The target was a NERD domain-containing protein from Bacillaceae.

Target sequence: MMKIDELKALLQNKYREFFQSIEDISRDDQNNESLCSSPFVCLAFDHAIHDLASKKGEDALKSPDLLHIQDNQLFFVEFKNGKIDKKERQSLRLKAIEGPFIGLYEMIKEHDPSISFHDIVKIDKVYYVVYNEEKNPQKRTAGLQRHLEGQQIRFSLKKYKGTFMKDVKTICATVFLESVVSKWK

Starting minibinder sequence: MSEEFVELIIKAIDVINIRSDDKGYYKYEYSGFFYKKHPISKEEYEKREEEFEKLIAELKKLSEKEK

Backbone model:
């Protein structure tokens, strides 16, 4: 089993060119804005997968935008600045599975041939979908608090908690910055 | 994470390697960072979705047992 610190070092050394700020990673070029304005630097996971795939001329695996490693687990984050409809919900499922399991395995195996797919599966993973609150409003009842909204798993993703992922969170950008990124080192 | 749990995850990944779009239903053969899609019937797509839900239920049951 690969140690999480060794994995973190491997990614930082071998995939250094894909480390970008959350502001850059969450950029929505169509609207000329970023969903999140944090300068914190993480692996632009989807960019790395797409770049590696384009060298072969094939379609790329579906992958979350961001990977961060802390607290002995992998944080995968997908930023959605637009409205999340039924088509996007199917895409979010694939992004929770293809990149975090198959893509990550291939990235590591390229530099450590001894790694097994079992080793990758055994690493604790959490999946965050960070959305634009204005475009994905949640019905609010009297007394509903922002932190309680972050506990509801939206977009039909609840089934992936306790299975593929140790935890799944669907939270708006403000809550993500205040409650999650604020604790990242 | 038990070896039984890991094997169920791997089986689930193999089952859910499917997609649909406006033109049909597909199974994906993964190779490195790529995939090649193969047309499949709507019936096969639906059977794989059903098997996936069954595996999800087994995973959740095993997760609770192992806590």
């Amino acid at each position: 089993m690969m140690k999480i610190d060794e994995l973190k070092a491997l990614l930082q050394n071998k995939y250094r060119e894909f480390f970008q700020s959350i502001e850059d990673i969450s950029r929505d070029d169509q609207n000329n804005e970023s969903l999140c304005s944090s300068p914190f630097v993480c692996l632009a996971f989807d960019h790395a997968i797409h770049d590696l795939a384009s060298k072969k001329g094939e379609d790329a695996l579906k992958s979350p935008d961001l990977l961060h490693i802390q607290d002995n687990q992998l944080f995968f984050v997908e930023f959605k600045n637009g409205k999340i409809d039924k088509k996007e919900r199917q895409s979010l499922r694939l992004k929770a599975i293809e990149g975090p399991f198959i893509g990550l395995y291939e990235m590591i195996k390229e530099h450590d041939p001894s790694i097994s797919f079992h080793d990758i599966v055994k690493i604790d993973k959490v999946y965050y979908v960070v959305y634009n609150e204005e475009k994905n409003p949640q019905k609010r009842t009297a007394g509903l608090q922002r932190h309680l909204e972050g506990q509801q798993i939206r977009f039909s993703l609840k089934k992936y908690k306790g299975t593929f992922m140790k935890d799944v969170k669907t939270i708006c950008a403000t809550v993500f910055l205040e409650s999650v990124v604020s604790k990242w080192k | 994470m038990s070896e039984e749990f890991v094997e169920l995850i791997i089986k689930a990944i193999d089952v859910i390697n499917i997609r649909s779009d406006d033109k049909g239903y597909y199974k994906y053969e993964y190779s490195g960072f790529f995939y090649k899609k193969h047309p499949i019937s709507k019936e096969e797509y639906e059977k794989r979705e059903e098997e996936f839900e069954k595996l999800i239920a087994e995973l959740k049951k095993l997760s609770e047992k192992e806590k």

All structures and binding outcomes here were computed, and none was measured in an experiment.

The first variant made the change Ile9→Val in the binder's first helix, where isoleucine rested against the target's Phe101, Val121 and Phe164. Predicted affinity fell, so the starting design remained the current lead. Valine kept Val121 and Phe164 but no longer reached Phe101. Being one carbon smaller, it probably left this hydrophobic patch underfilled.

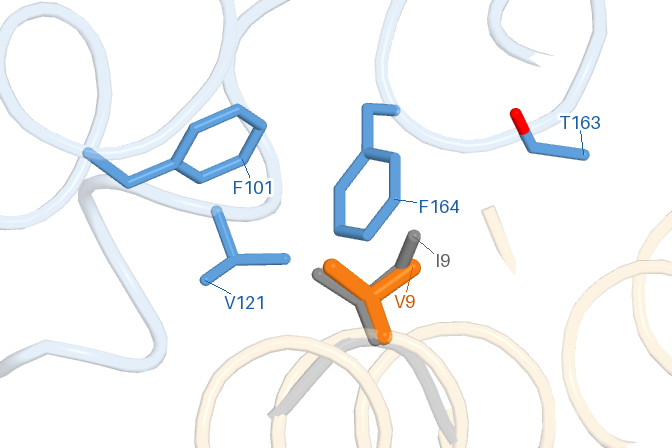
Ile9→Val is shown with the old side chain gray, the new one orange, and target Phe101, Val121, Thr163 and Phe164 blue. Here and below, any dashes link polar atoms that lie close in one sampled model; a bond that most other predictions lack is treated as absent in the text.

Phe5→Trp, Ile18→Val and Tyr30→Val came together. On the target, Phe5 had touched Thr163, Ile18 had grazed Leu94, and Tyr30, in the binder's second strand, had lain against Leu61, Glu98 and Ile102 while hydrogen-bonding to Glu98. The combination lowered predicted affinity. Tryptophan added target Val121 and a hydrogen bond to the Thr163 backbone, but neither valine held a steady contact. Losing the tyrosine's interactions may have outweighed those gains.

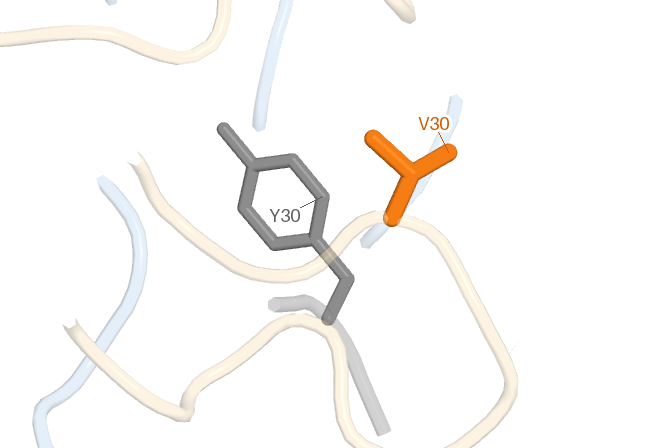
Tyr30→Val is shown with the old binder laid onto the new pose and no target residue near enough to draw.

Ser63→Tyr enlarged a residue in the binder's second helix that had only brushed target Gly162. Predicted affinity stayed about level, and the change was not kept. The ring settled against Gly162, but covering a glycine at the edge of the site apparently added little.

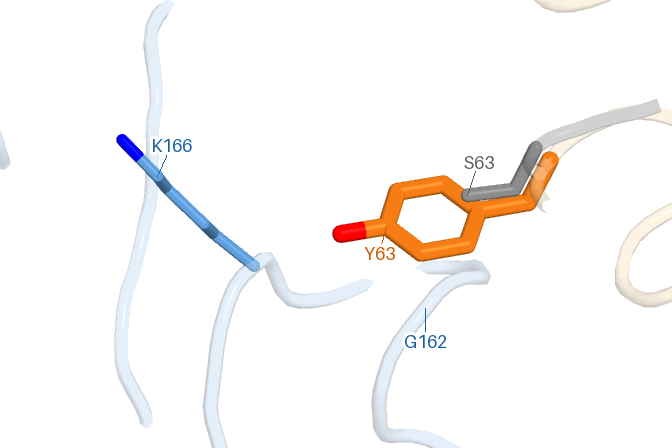
Ser63→Tyr appears beside target Gly162 and Lys166.

The next variant combined Glu7→Arg, Glu49→Arg and Leu59→Val. Glu7 had scarcely met target His118, Glu49 had formed a salt bridge with target Arg93, and Leu59 had leaned on target Thr163. Predicted affinity dropped. Valine still reached Thr163, but neither new arginine found a steady partner. Reversing the charge that had paired with Arg93 was a plausible cause, although that change was not tested alone.

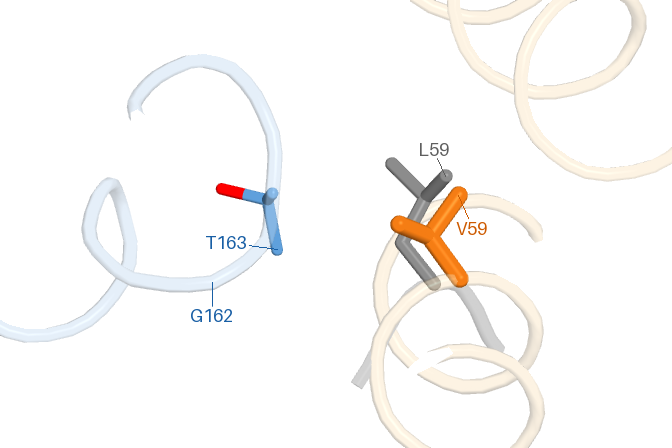
Leu59→Val is drawn with target Gly162 and Thr163.

Phe5→Leu, Ile18→Ala and Phe34→Met followed. Phe5 had touched target Thr163, Ile18 had skimmed target Leu94, and Phe34, in the third strand, had covered the target's Ala53, Lys56 and Glu58. The result was a fall in predicted affinity. Binder positions 5 and 18 were left without steady contacts, while methionine met target Ala53, Glu58 and Asp59. Together, the smaller side chains probably buried less hydrophobic surface.

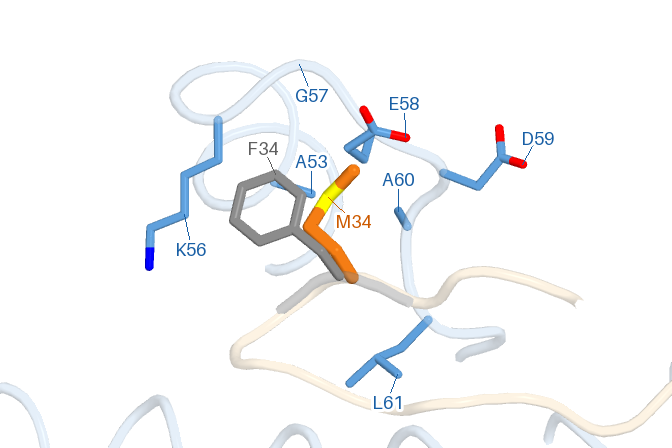
Phe34→Met is shown with target Ala53 and the stretch from Lys56 to Leu61.

Ile9→Pro returned to the first-helix residue seated against the target's Phe101, Val121 and Phe164. Predicted affinity fell steeply. Proline missed Phe101, and nearby, binder Glu3 lost its salt bridge to target Lys122 and binder Phe5 left target Thr163. Proline lacks the amide hydrogen needed for helical hydrogen bonding, so it likely disturbed the helix as well as underfilling the patch.

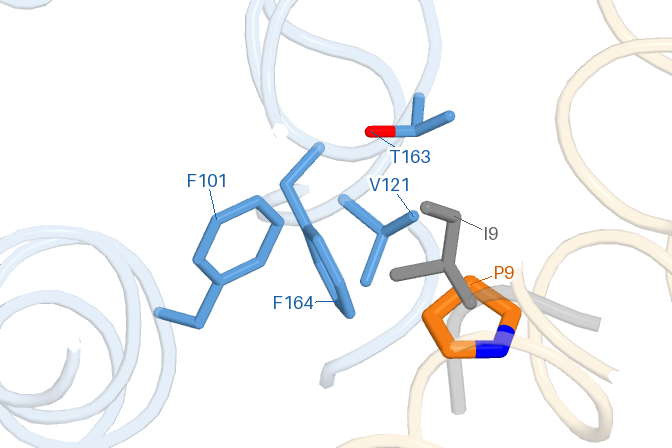
Ile9→Pro appears among target Phe101, Val121, Thr163 and Phe164.

Another variant joined Ile16→Ser, Ser20→Asp and Leu59→Met. Ile16, in the first helix, had rested on target Arg93; Ser20, in the first strand, had just reached target Gln90; and Leu59 had contacted target Thr163. Predicted affinity rose, and this became the current lead. Aspartate hydrogen-bonded to Gln90, methionine retained Thr163, and serine made only glancing contacts. In the binder's second helix, Phe52 gained target Arg93, Ile56 gained target Tyr160, and Lys60 hydrogen-bonded to the backbone of target Lys159, although the first helix lost some packing. The new polar bonds and closer second helix may both have helped, but no single change could be credited.

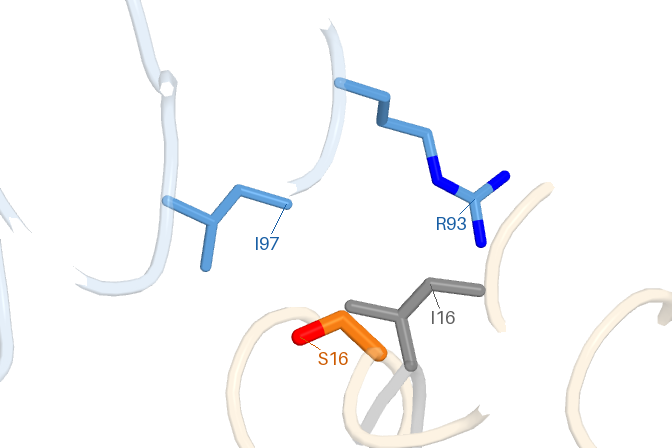
Ile16→Ser is drawn beside target Arg93 and Ile97.

On that background, Tyr35→Lys altered a third-strand residue that lay along target Asp59 and Ala60 and shared a backbone hydrogen bond with Asp59. This raised predicted affinity, and the lysine joined the three earlier changes in the current lead. It preserved those contacts and added a salt bridge to target Glu98. A long, positive side chain seemed well suited to this acidic part of the target.

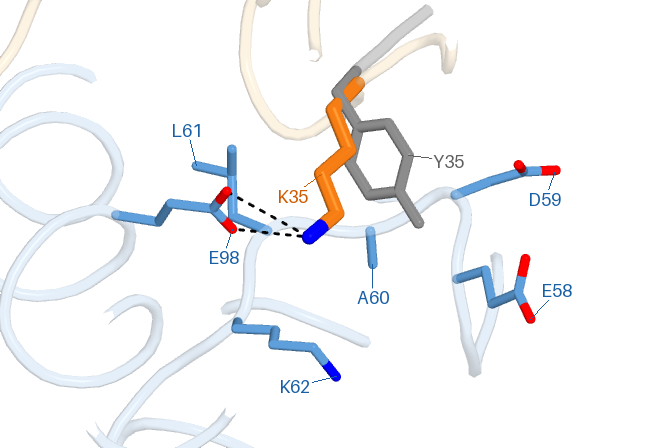
Tyr35→Lys is shown with target Glu58 through Lys62 and Glu98.

Ile13→Phe put a ring in the first helix where isoleucine had nestled against the target's Ile97, Phe101 and Phe117. A large fall in predicted affinity followed. The ring kept Ile97 but traded the others for target Ile102 and Phe164. Binder Ile9 also lost Phe101, and binder Phe33 lost its backbone hydrogen bond to target Leu61. The bulkier side chain probably fitted poorly and shifted the binder.

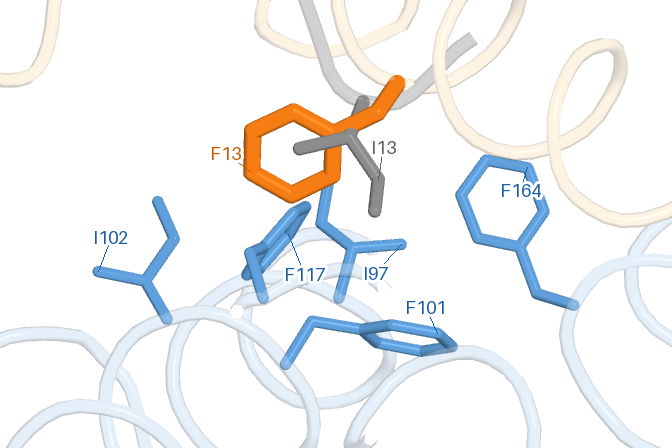
Ile13→Phe appears among target Ile97, Phe101, Ile102, Phe117 and Phe164.

Phe5→His, Arg19→Ser and Phe33→Tyr were made together. Phe5 had touched target Thr163, and Arg19 had grazed target Gln90. From a binder loop, Phe33 had reached the target's Ile49, Leu52, Ala53, Gly103, Glu106 and Met107, with its backbone bonded to Leu61. Predicted affinity dropped sharply. The binder could not be placed reliably, so no contacts were available to explain why. Burying a hydroxyl in the largely hydrophobic pocket was one possible cost, though either other change could have contributed.

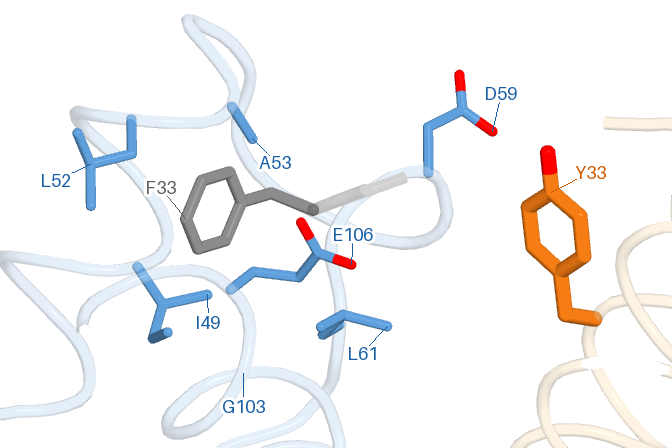
Phe33→Tyr is laid onto the earlier design's pose, near target Ile49, Leu52, Ala53, Leu61, Gly103 and Glu106.

Lys35→Arg exchanged the binder residue that ran along target Asp59 and Ala60 and paired with Glu98. Predicted affinity hardly moved, and lysine stayed. Arginine kept the backbone bond and the Glu98 salt bridge and added a bridge to Asp59, but it also approached the target's positive Lys62. The extra attraction and repulsion may have cancelled.

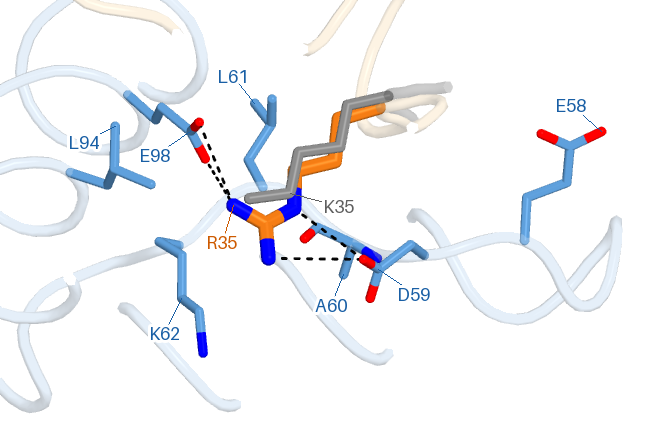
Lys35→Arg is drawn with target Glu58 through Lys62, Leu94 and Glu98.

Phe33→Leu shrank the binder loop residue in the pocket lined by target Ile49, Leu52, Ala53, Gly103, Glu106 and Met107. Predicted affinity was essentially unchanged, and the current lead kept phenylalanine. Leucine packed against only Leu52, Gly103 and Glu106, but preserved the backbone bond to target Leu61. A smaller hydrophobic group apparently sufficed while that bond held.

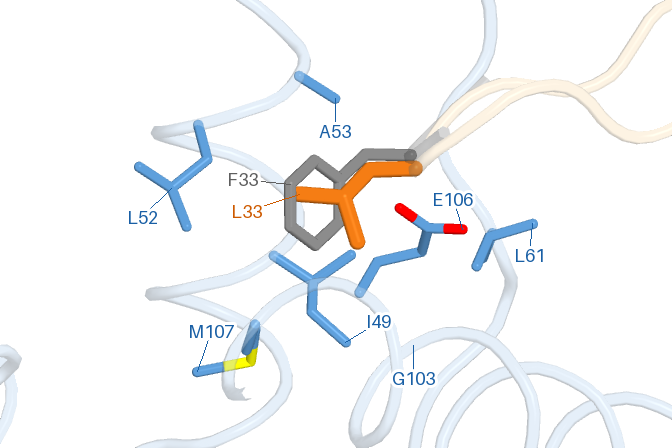
Phe33→Leu is shown with target Ile49, Leu52, Ala53, Leu61, Gly103, Glu106 and Met107.

Next came Met1→Asp, Val6→Phe and Met59→Gln. Met1 had touched target Lys122, Val6 had sat among target His118, Val121 and Lys122, and Met59 had rested on target Thr163. Together they lowered predicted affinity. Aspartate made no lasting contact, phenylalanine lost His118, and glutamine kept Thr163. A poorer fit near the start of the first helix may have contributed, but the effects could not be separated.

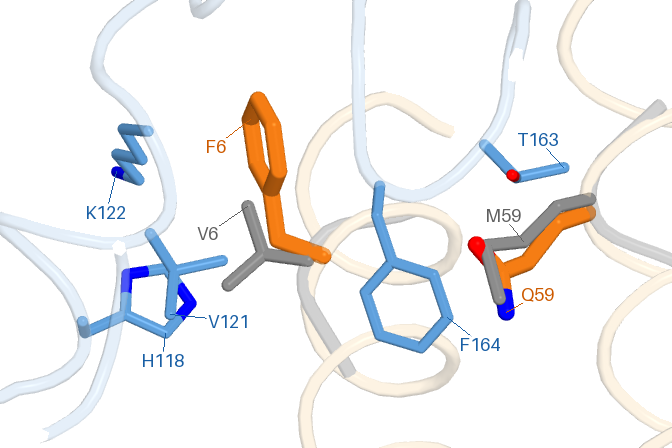
Val6→Phe and Met59→Gln appear with target His118, Val121, Lys122, Thr163 and Phe164.

Met1→Glu, Tyr30→Phe and Phe52→Asn spanned three parts of the binder. Met1 had contacted target Lys122; Tyr30, target Leu61, Glu98 and Ile102; and Phe52, target Arg93, Ile97, Tyr160 and Phe164. Predicted affinity fell a long way. Glutamate lay near the like-charged target Asp124, the ring at position 30 lost its hydrogen bond to Glu98, and asparagine only skimmed Phe164. The backbone bond from binder Phe33 to Leu61 also disappeared. Repulsion, lost hydrogen bonds and lost packing could all have played a part.

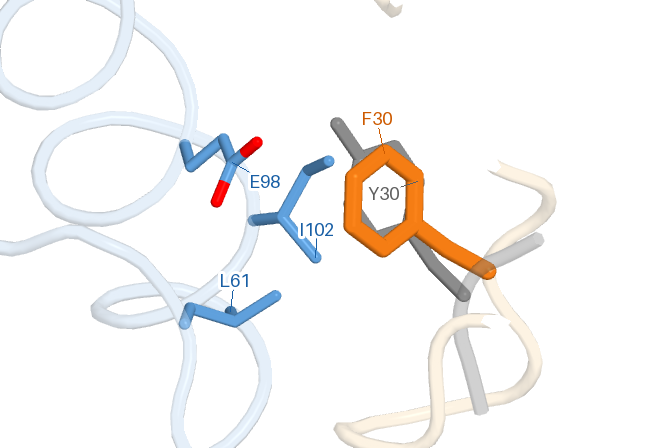
Tyr30→Phe is drawn beside target Leu61, Glu98 and Ile102.

Ile56→Leu moved the branch point of a second-helix side chain that touched the target's Tyr160, Thr163 and Phe164. Predicted affinity held about steady, so isoleucine was retained. Leucine kept those partners and added target Lys159, suggesting that this surface accepted either shape of a similarly sized hydrophobic residue.

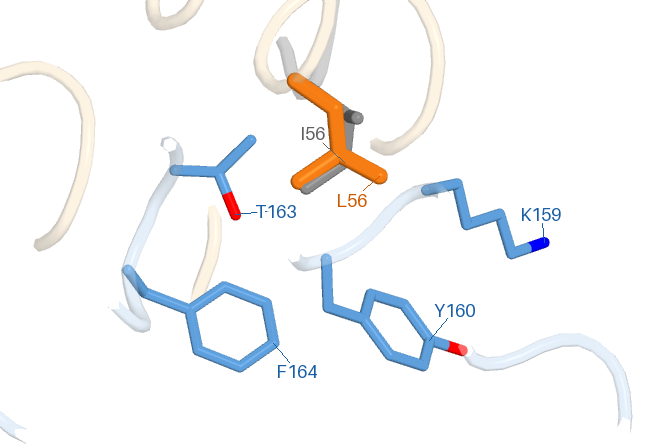
Ile56→Leu is shown with target Lys159, Tyr160, Thr163 and Phe164.

Asp20→Asn, Tyr30→Leu and Glu53→Arg each replaced a residue with a polar partner. Asp20 had hydrogen-bonded to target Gln90, Tyr30 had bonded to target Glu98 while lying against Leu61 and Ile102, and Glu53 had formed a salt bridge with target Lys159. Predicted affinity plunged. No dependable binding arrangement emerged, leaving the new contacts unknown. Removing the tyrosine and placing a positive charge opposite Lys159 were both plausible causes.

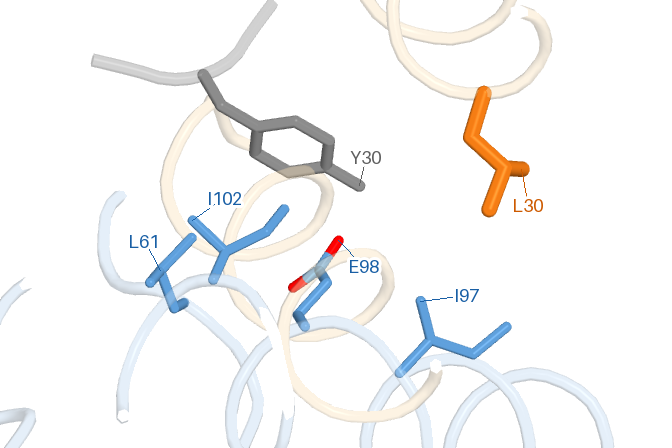
Tyr30→Leu is laid onto the earlier design's pose, with target Leu61, Ile97, Glu98 and Ile102.

Tyr30→Glu changed only the binder's strand residue that contacted target Leu61, Glu98 and Ile102. The fall in predicted affinity was large. Glutamate held no steady contact, binder Phe33 lost its backbone bond to Leu61, and binder Phe34 left target Ala53. A salt bridge from binder Arg19 to Glu98 did not make up the difference. Losing the ring and hydroxyl likely loosened this region, and a negative charge near Glu98 may have compounded the loss.

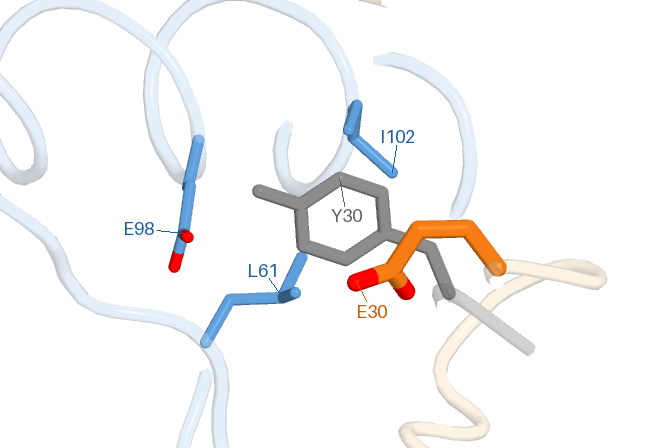
Tyr30→Glu appears with target Leu61, Glu98 and Ile102.

Glu3→Asn, Glu49→Asn and Phe52→Tyr formed another variant. Glu3 had hydrogen-bonded to target His118 and paired with Lys122, Glu49 had paired with target Arg93, and Phe52 had sat among target Arg93, Ile97, Tyr160 and Phe164. Predicted affinity declined. Neither neutral asparagine could keep a salt bridge, and tyrosine retained only Phe164. Weaker charge pairing and reduced packing may have shared responsibility.

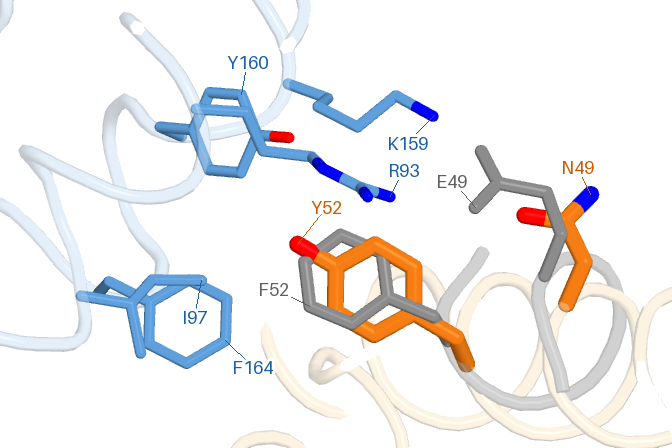
Phe52→Tyr and Glu49→Asn are drawn with target Arg93, Ile97, Lys159, Tyr160 and Phe164.

The best design overall carried Ile16→Ser, Ser20→Asp, Tyr35→Lys and Leu59→Met. Its predicted affinity stood far above that of the starting design, and its interface was modelled with confidence.

Final binder sequence: MSEEFVELIIKAIDVSNIRDDDKGYYKYEYSGFFKKKHPISKEEYEKREEEFEKLIAEMKKLSEKEK

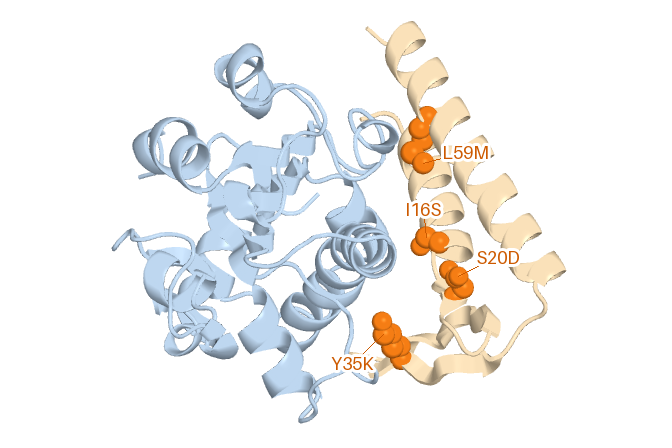
The whole final complex is shown with the target pale blue, the binder pale orange, and side chains that differ from the start as orange spheres.

The predictions favored a closely fitted hydrophobic center, with binder Ile9 and Ile13 against the target surface formed by Ile97, Phe101, Phe117, Val121 and Phe164. They also favored tyrosine at binder position 30, combining ring packing with a hydrogen bond to target Glu98, and lysine or arginine at position 35 to pair with that same glutamate. Binder positions 33 and 56 supplied hydrophobic contacts but tolerated leucine, and the backbone bond from position 33 to target Leu61 was missing in several of the poorest variants.

Less certainly, because the evidence came from combined changes, the predictions favored the binder's Val6 and Phe52 for packing, Asp20 facing target Gln90, and glutamates at positions 3, 49 and 53 opposite target Lys122, Arg93 and Lys159. They argued against removing or reversing those charges and, more directly, against valine or proline at binder position 9, a bulky ring at 13, and an acidic side chain in place of Tyr30.